# An antibody Fv against a Paracoccaceae regulator of ribonuclease activity B domain-containing protein

Target sequence: MELEELKAETAKFFAQLEAEGGLPAQAVAVFRFLPEGPDADWDAFSEAAEAGGFEVSWYEAEGDEPECLEVETPPGVPSAAWIWSWEEPLILLGALHGFAAEGWGIEGV

Starting Fv sequences: VH: EVQLQESGPGLVQPSQSLSITCTVSGFTGPGVLVHWVRQSPGKGLEWLGVIINKRLTVYNAAFISRLSISKDNSKSQVFFKMNSLQTNDTAIYFCVRRYFINNEDVYWGQGTLVTVSA VL: DVLMTQTPLSLPVSLGDQASISCRSSQTLVEILGLVSLEWYLQKPGQSPKLLIYKISNRVSGVPDRFSGSGSGTDFTLKISRVEAADLGVYYCFQNNLSQSTFGGGTKLEIK

A model of the two together, with the target as the first chain:
Amino acid sequence: MELEELKAETAKFFAQLEAEGGLPAQAVAVFRFLPEGPDADWDAFSEAAEAGGFEVSWYEAEGDEPECLEVETPPGVPSAAWIWSWEEPLILLGALHGFAAEGWGIEGV
Amino acid sequence: EVQLQESGPGLVQPSQSLSITCTVSGFTGPGVLVHWVRQSPGKGLEWLGVIINKRLTVYNAAFISRLSISKDNSKSQVFFKMNSLQTNDTAIYFCVRRYFINNEDVYWGQGTLVTVSA
Amino acid sequence: DVLMTQTPLSLPVSLGDQASISCRSSQTLVEILGLVSLEWYLQKPGQSPKLLIYKISNRVSGVPDRFSGSGSGTDFTLKISRVEAADLGVYYCFQNNLSQSTFGGGTKLEIK
Repeated sequence: MELEELKAETAKFFAQLEAEGGLPAQAVAVFRFLPEGPDADWDAFSEAAEAGGFEVSWYEAEGDEPECLEVETPPGVPSAAWIWSWEEPLILLGALHGFAAEGWGIEGV
Repeated sequence: EVQLQESGPGLVQPSQSLSITCTVSGFTGPGVLVHWVRQSPGKGLEWLGVIINKRLTVYNAAFISRLSISKDNSKSQVFFKMNSLQTNDTAIYFCVRRYFINNEDVYWGQGTLVTVSA
Repeated sequence: DVLMTQTPLSLPVSLGDQASISCRSSQTLVEILGLVSLEWYLQKPGQSPKLLIYKISNRVSGVPDRFSGSGSGTDFTLKISRVEAADLGVYYCFQNNLSQSTFGGGTKLEIK
């Protein structure tokens, strides 16, 4: 998938959240990452994201939910541009460590 | 030891497609990137795009409509395809292997000359 | 899209001279997660480009200390304190950004 396609998907999903109403004034974005294969470097990706100021949480597999990492941004005012400003570098960082981005959400602070 | 070899057609007619194969020896795990760069007599170096992994590519916006990069890790090969060539696409085409953890890990192929002429 | 404007296009020198090559970006180069690197390459005739400097000022192992890189924001400089014959060729700055990378136009370092 091309990076521009992912940008378009984020804009579309954010527009759906806007249409549903209730967006918080301040939020964090949380990005979910799955390993692409056995060579994925869980520790190195987590360390790189933490060095960039993100909060990283590991979740073991549970039911039909796979083992994953969640990467939480610093807080900001939610917008499609703000989401993409974090999503793009995180997608690239994840791919460099063998991880694929598998969705995101926002949480009010 | 990392070695890169581009294999291209040499001569291409206008409006046809260009296909180049880059054979990349050495480390192929996560974080190994292959960039494509061309050099024309009047324009110097132009970055064309990068394949980051099997699923993620980034293209120069000026070329995105006619450029495709893919790879086959089992053969240690990266494939470059550009459609609708014109005479101003005449250039030396390079593949460039990088490893993101080590900024000094940068290896250029020798380049392959592609001439677009009727 | 970030343009990289390189000056001068041609830099004639005598051996032993100091040389200075400028590279200017159209936007501030913002480092996020270590994914952006301002680099300098030398291409000698008949050869592929070779990396000299990465992350503005870091010399690649084996590059002589007469080469130095500096700069910040939009303005970057490569200096060669005493030019040797082996230094002749075309120098390129490169903004290594995985979302959109850009080369400067090149500077030919040549004998007067």

The site centred on a largely nonpolar helical stretch of the target, from Ser85 to His97, bordered by Glu2, Leu3, Phe54 and an acidic loop carrying Glu36, Asp39 and Asp41. The heavy chain gathered around the Leu96 end, while light-chain CDR-L1 lay over Pro89. All structures and effects described here came from a predictive model and may differ from real binding.

Numbering is sequential along each chain. Antibody residues are labelled heavy-chain or light-chain, and unlabelled residues belong to the target. Each step was compared with the template, the best design up to that point.

## Heavy-chain P30T and light-chain L35F

These swaps were expected to make a much weaker binder than the starting design. In CDR-H1, heavy-chain Pro30 had rested against Asp39, His97 and Gly98, whereas threonine kept only His97. Light-chain Phe35 reached beyond Pro89 to Leu92, Leu93 and Leu96, but heavy-chain Phe100 lost His97 and light-chain Leu98 lost Leu96. The added ring may have displaced its neighbours.

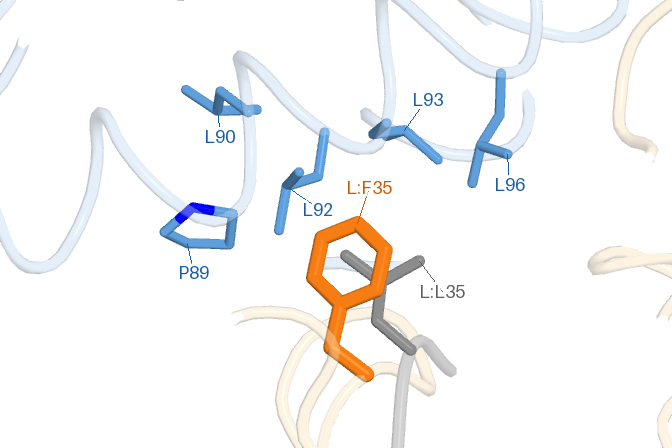
Light-chain L35F near Pro89, Leu92, Leu93 and Leu96, with the old side chain gray, the new one orange and target residues blue. Each close-up shows one of several predicted models, with close polar atoms joined by dashes; the text counts only contacts that most of the models share.

## Heavy-chain N53S

With this CDR-H2 swap, the Fv was expected to be a stronger binder, and it became the template. Heavy-chain Asn53 had hydrogen-bonded to Glu36, while serine only grazed Glu36 and Ala95. The contacts did not explain the gain, but that hydrogen bond was evidently dispensable.

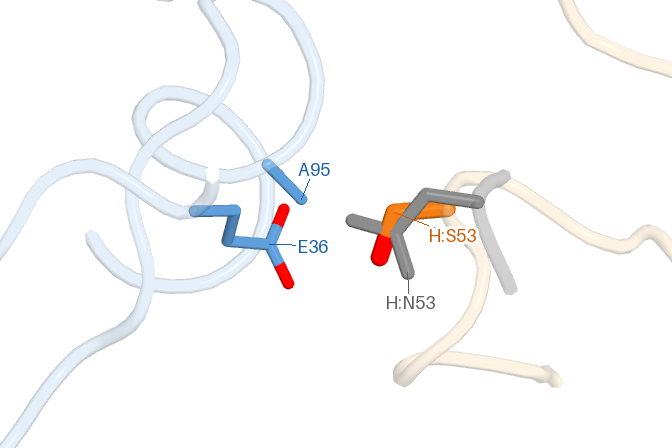
Heavy-chain N53S beside Glu36 and Ala95.

## Heavy-chain I101Y

Tyrosine at this CDR-H3 position left predicted binding essentially unchanged, so the template stayed. Heavy-chain Ile101 had made no steady contact, whereas tyrosine lay against His97 and hydrogen-bonded to it. An exposed hydrogen bond replaces bonds to water, which may explain the small return.

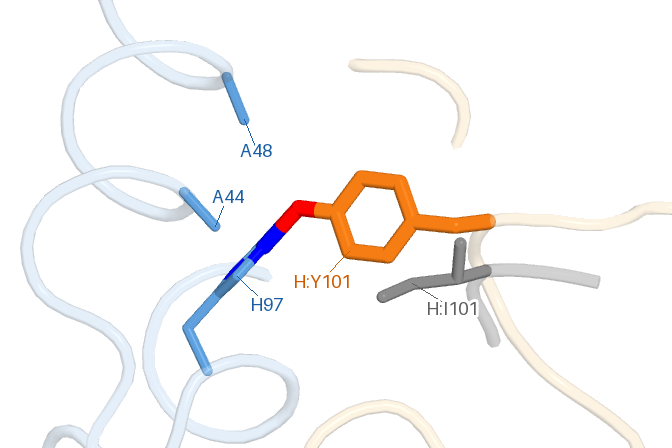
Heavy-chain I101Y with Ala44, Ala48 and His97.

## Heavy-chain I52V

Trimming this CDR-H2 side chain was expected to give neither a stronger nor a weaker binder, and the swap was set aside. Valine covered Ala95 and Leu96 as isoleucine had, suggesting that the extra carbon contributed little.

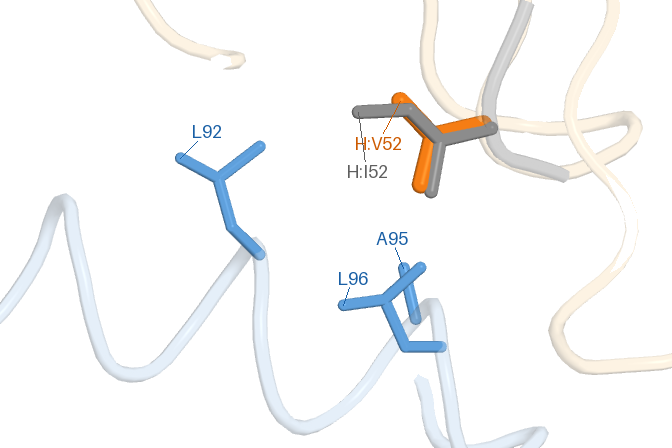
Heavy-chain I52V near Leu92, Ala95 and Leu96.

## Heavy-chain L33W and light-chain L33N

A far weaker binder was expected from this pair, which could not be placed reliably on the target. In the template, heavy-chain Leu33 of CDR-H1 touched Leu96, and light-chain Leu33 lay among Phe54, Pro89 and Leu93. Tryptophan may have crowded the first spot, or asparagine may have been too polar for the second.

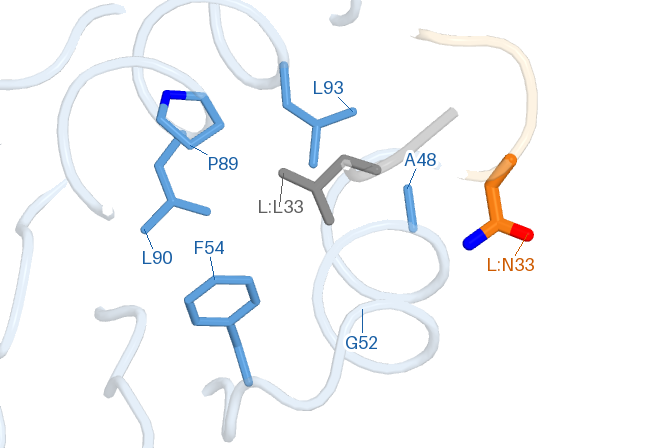
Light-chain L33N, laid onto the earlier design's pose, near Phe54, Pro89, Leu90 and Leu93.

## Heavy-chain G31L

This single CDR-H1 swap was expected to produce a much weaker binder, and the model found no dependable binding position. Heavy-chain Gly31 had formed a backbone-to-backbone hydrogen bond with Leu96. So close an approach probably left little room for a side chain, or required a backbone shape that glycine adopts most easily.

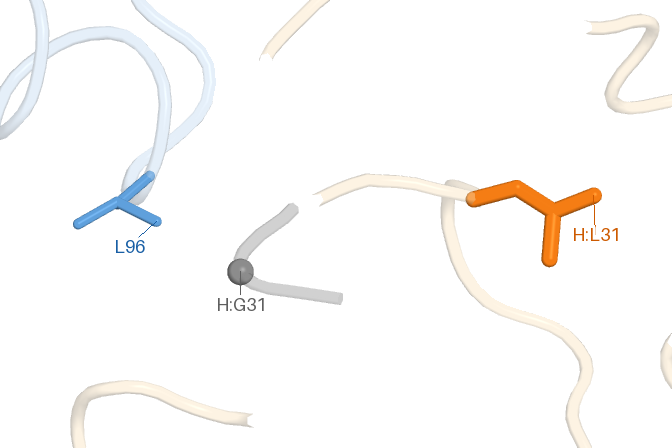
Heavy-chain G31L, laid onto the earlier design's pose, beside Leu96.

## Heavy-chain P30L/F100Y/I101Y and light-chain N97K

Together these swaps were expected to yield a stronger binder, and all four entered the template. Heavy-chain Leu30 kept His97 and exchanged Asp39 and Gly98 for Ala40. In CDR-H3, heavy-chain Tyr100 added Leu93 to the phenylalanine's contacts with Leu96 and His97, while heavy-chain Tyr101 again hydrogen-bonded to His97. Light-chain Lys97 in CDR-L3 only brushed Glu88.

Elsewhere, light-chain Ser99 gained a hydrogen bond to Glu88 and light-chain Ile32 reached Trp86, although heavy-chain Arg55 lost a salt bridge with Glu102. Fuller coverage of the helix plausibly helped, but no single swap could be credited.

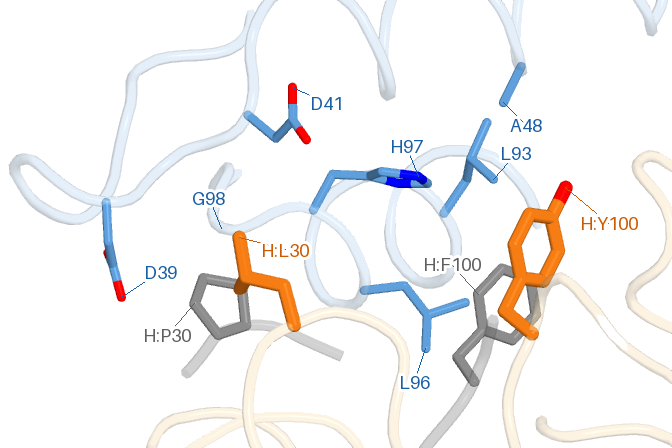
Heavy-chain P30L/F100Y near Asp39, Leu93, Leu96 and His97.

## Heavy-chain Y100V and light-chain I32F/L35I/S99K

The resulting Fv was expected to be a far weaker binder, and its placement was uncertain. Valine removed the ring that had spanned Leu93, Leu96 and His97. The light-chain swaps altered both the aliphatic cover on Trp86 and Pro89 and the serine bonded to Glu88. Any of these could have been responsible.

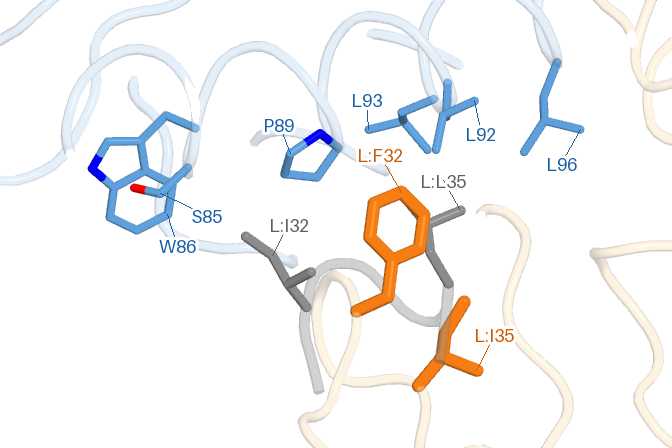
Light-chain I32F/L35I near Trp86, Pro89 and Leu93.

## Heavy-chain V58L and light-chain L35D

Here the prediction was for a much weaker binder. In CDR-H2, heavy-chain Leu58 kept Leu3 and added Leu92. Light-chain Asp35, however, abandoned Pro89, and neighbouring light-chain Leu33 lost Leu93. A carboxylate beside this nonpolar surface seemed the likelier problem.

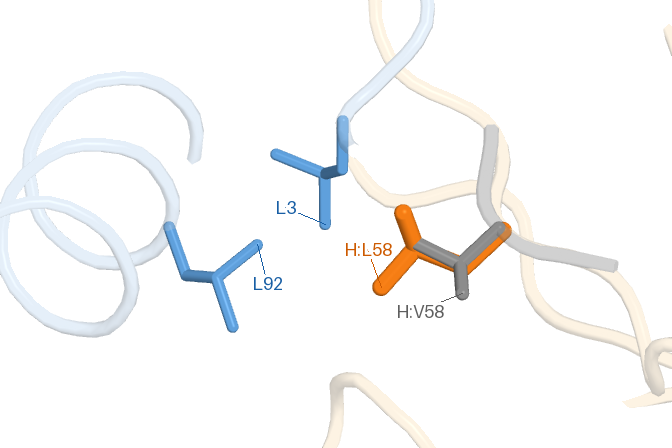
Heavy-chain V58L with Leu3 and Leu92.

## Heavy-chain L30Q/R55K and light-chain L33Y/L35G

This combination was expected to be a much weaker binder than the template. Heavy-chain Gln30 exchanged Ala40 for a hydrogen bond to the Gly98 backbone. In CDR-H2, lysine failed to keep the salt bridge from heavy-chain Arg55 to Glu36. Light-chain Tyr33 lost Phe54 and Leu90, and light-chain Gly35 left Pro89. One new hydrogen bond apparently could not offset these losses.

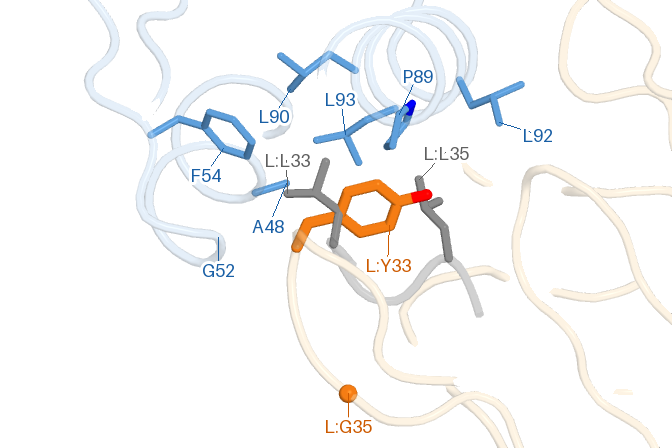
Light-chain L33Y/L35G near Phe54, Pro89, Leu90 and Leu93.

## Heavy-chain G31D/S53T/Y100R/Y101W

These four swaps made for a far weaker expected binder. Heavy-chain Asp31 lost the backbone bond to Leu96, consistent with a need for glycine. Heavy-chain Thr53 still touched Ala95, but heavy-chain Arg100 scarcely reached His97, and heavy-chain Trp101 traded the His97 hydrogen bond for contact with Leu96. The hold on this end of the helix appeared to have loosened.

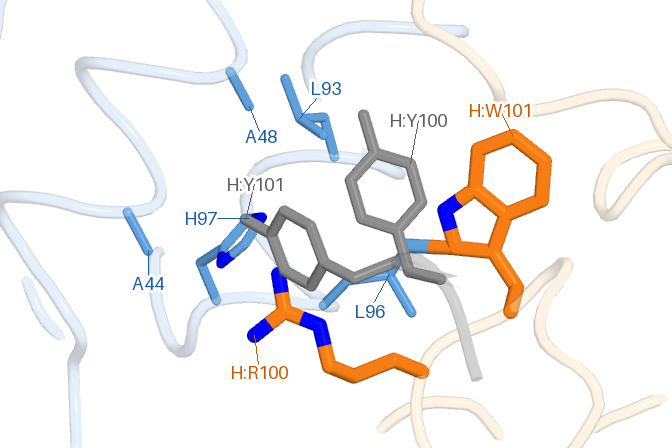
Heavy-chain Y100R/Y101W with Leu93, Leu96 and His97.

## Light-chain L33F/L35I

A weaker binder was expected from these two CDR-L1 swaps, which were not kept. Light-chain Phe33 retained Phe54, Pro89, Leu90 and Leu93 and added Gly52, while light-chain Ile35 slipped off Pro89. Both remained hydrophobic, so shape probably mattered as well as polarity.

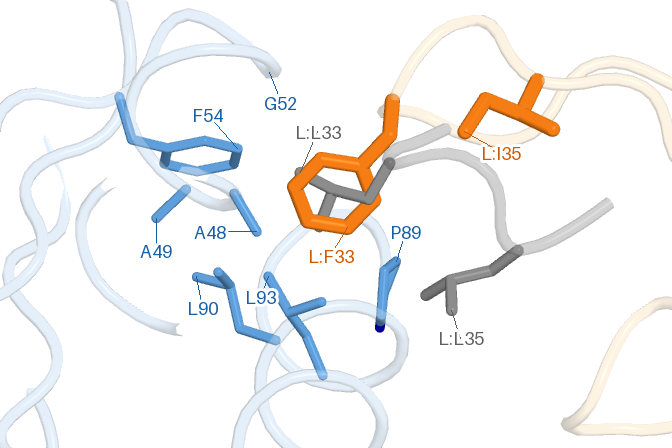
Light-chain L33F/L35I near Gly52, Phe54, Pro89 and Leu93.

## Heavy-chain L33I and light-chain S99W

The Fv carrying this pair was expected to be a weaker binder. Heavy-chain Ile33 preserved the Leu96 contact. In CDR-L3, light-chain Trp99 lay against Glu88 and Leu92 but gave up the serine's hydrogen bond. CDR-H2 also lost contacts with Leu3, Glu36 and Ala95, perhaps because the bulky indole shifted the fit.

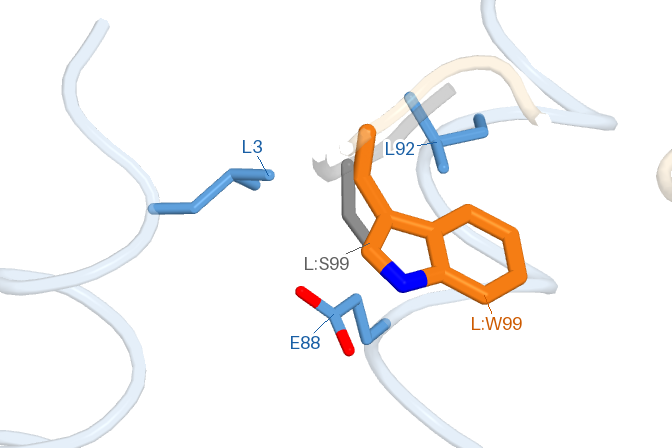
Light-chain S99W with Leu3, Glu88 and Leu92.

## Heavy-chain S53A/L56D and light-chain L33F/L35D

The model expected a much weaker binder and gave no trustworthy arrangement of the complex. Heavy-chain Leu56 of CDR-H2 had covered Leu92 and Ala95, and light-chain Leu35 had covered Pro89. Two aspartates facing nonpolar patches on an acidic target were plausible causes, though the other swaps could have contributed.

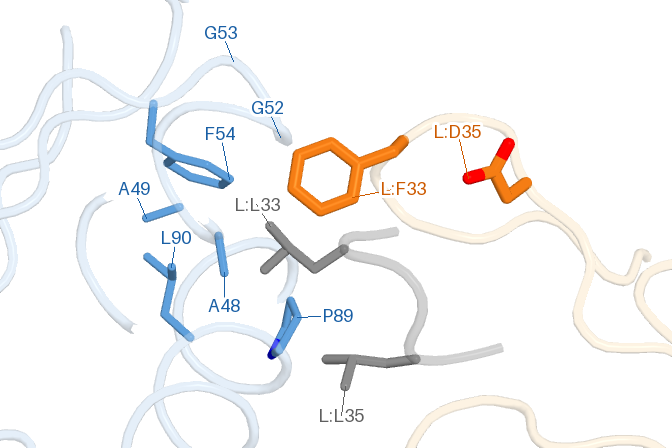
Light-chain L33F/L35D, laid onto the earlier design's pose, near Phe54, Pro89 and Leu90.

## Heavy-chain L30N/Y59V/Y100L/Y101R

This set was expected to give a far weaker binder. Heavy-chain Asn30 hydrogen-bonded to the Asp39 backbone, heavy-chain Val59 in CDR-H2 made a backbone hydrogen bond to Glu2, and heavy-chain Arg101 exchanged His97 for a salt bridge with Asp41. Heavy-chain Leu100, however, held only Leu96. Peripheral polar bonds seemed a poor substitute for two aromatic rings on the helix.

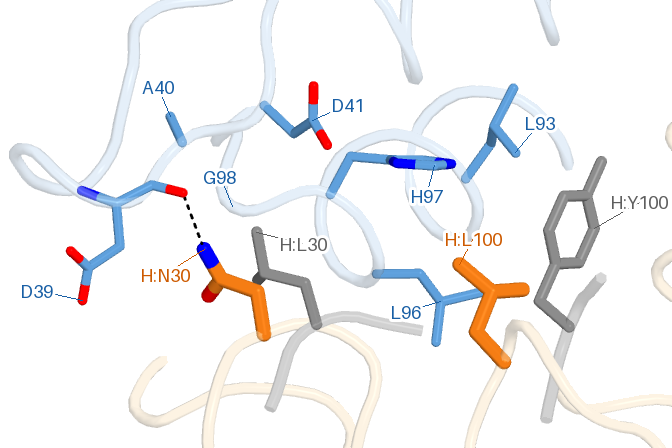
Heavy-chain L30N/Y100L near Asp39, Leu93, Leu96 and His97.

## Heavy-chain L30E and light-chain L33V

With these swaps, a much weaker binder was expected. Heavy-chain Glu30 gave up Ala40 and His97 and came close to Asp41, where like charges presumably repelled. The shorter light-chain Val33 kept Phe54, Pro89 and Leu93 but no longer reached Leu90.

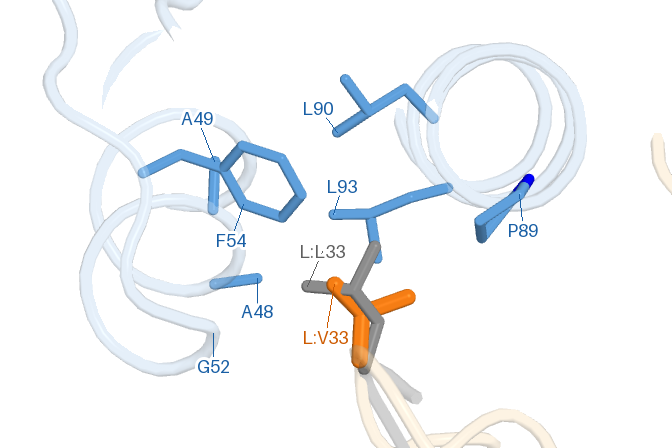
Light-chain L33V near Phe54, Pro89, Leu90 and Leu93.

## Heavy-chain L33T/I52V

This pair was expected to make a stronger binder and became the template. Heavy-chain Thr33 only skimmed Leu96, on which leucine had rested, while heavy-chain Val52 kept Ala95 and Leu96. Light-chain Leu98 regained Leu96, and heavy-chain Ile64 in the framework met Glu2. Smaller side chains may have let the helix settle between the chains. Heavy-chain I52V had been neutral on an earlier template, which pointed to the threonine or the combination, though threonine was never tried alone.

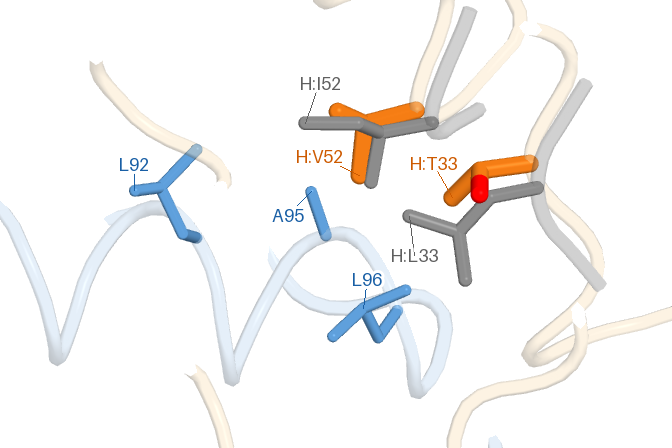
Heavy-chain L33T/I52V near Leu92, Ala95 and Leu96.

## The resulting design

The best design carried heavy-chain P30L/L33T/I52V/N53S/F100Y/I101Y and light-chain N97K. It was expected to be a far stronger binder than the starting Fv, with a confidently modelled interface.

Final Fv sequences: VH: EVQLQESGPGLVQPSQSLSITCTVSGFTGLGVTVHWVRQSPGKGLEWLGVIVSKRLTVYNAAFISRLSISKDNSKSQVFFKMNSLQTNDTAIYFCVRRYYYNNEDVYWGQGTLVTVSA VL: DVLMTQTPLSLPVSLGDQASISCRSSQTLVEILGLVSLEWYLQKPGQSPKLLIYKISNRVSGVPDRFSGSGSGTDFTLKISRVEAADLGVYYCFQNKLSQSTFGGGTKLEIK

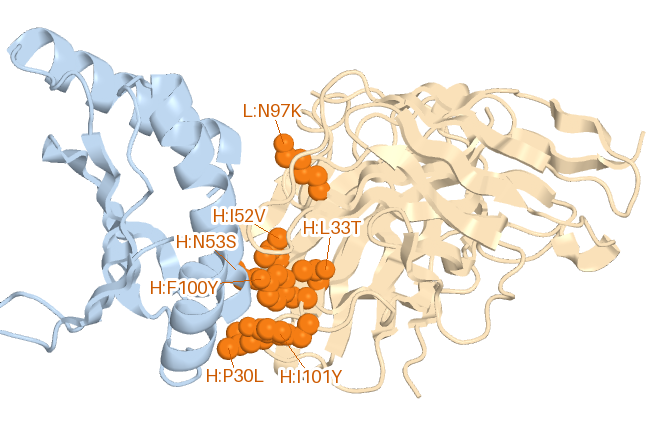
The final complex, with the target pale blue, the binder pale orange and side chains that differ from the start as orange spheres.

## What this target wants from a binder

The predictions favored close, mostly nonpolar coverage of the helix from Pro89 to His97. The clearest preference was for heavy-chain Gly31, whose backbone bonded to Leu96. Around it, they favored heavy-chain Leu30 against Ala40 and His97, and an aromatic residue at heavy-chain position 100, with tyrosine spanning Leu93, Leu96 and His97. Heavy-chain Tyr101 fitted alongside but added little alone. Compact residues suited heavy-chain positions 33, 52 and 53, while heavy-chain Leu56 covered Leu92 and Ala95.

At the other end, the predictions favored light-chain Leu33 in the Phe54, Pro89, Leu90 and Leu93 patch, with light-chain Leu35 on Pro89. Every variant replacing either leucine fared worse, although each carried other swaps. At the rim, the best design paired heavy-chain Arg55 with Glu36 and light-chain Ser99 with Glu88.

The predictions argued against a side chain at heavy-chain position 31, acidic residues near Asp41 or the nonpolar helix face, bulky rings in place of well-fitted smaller residues, and trading central packing for peripheral polar bonds.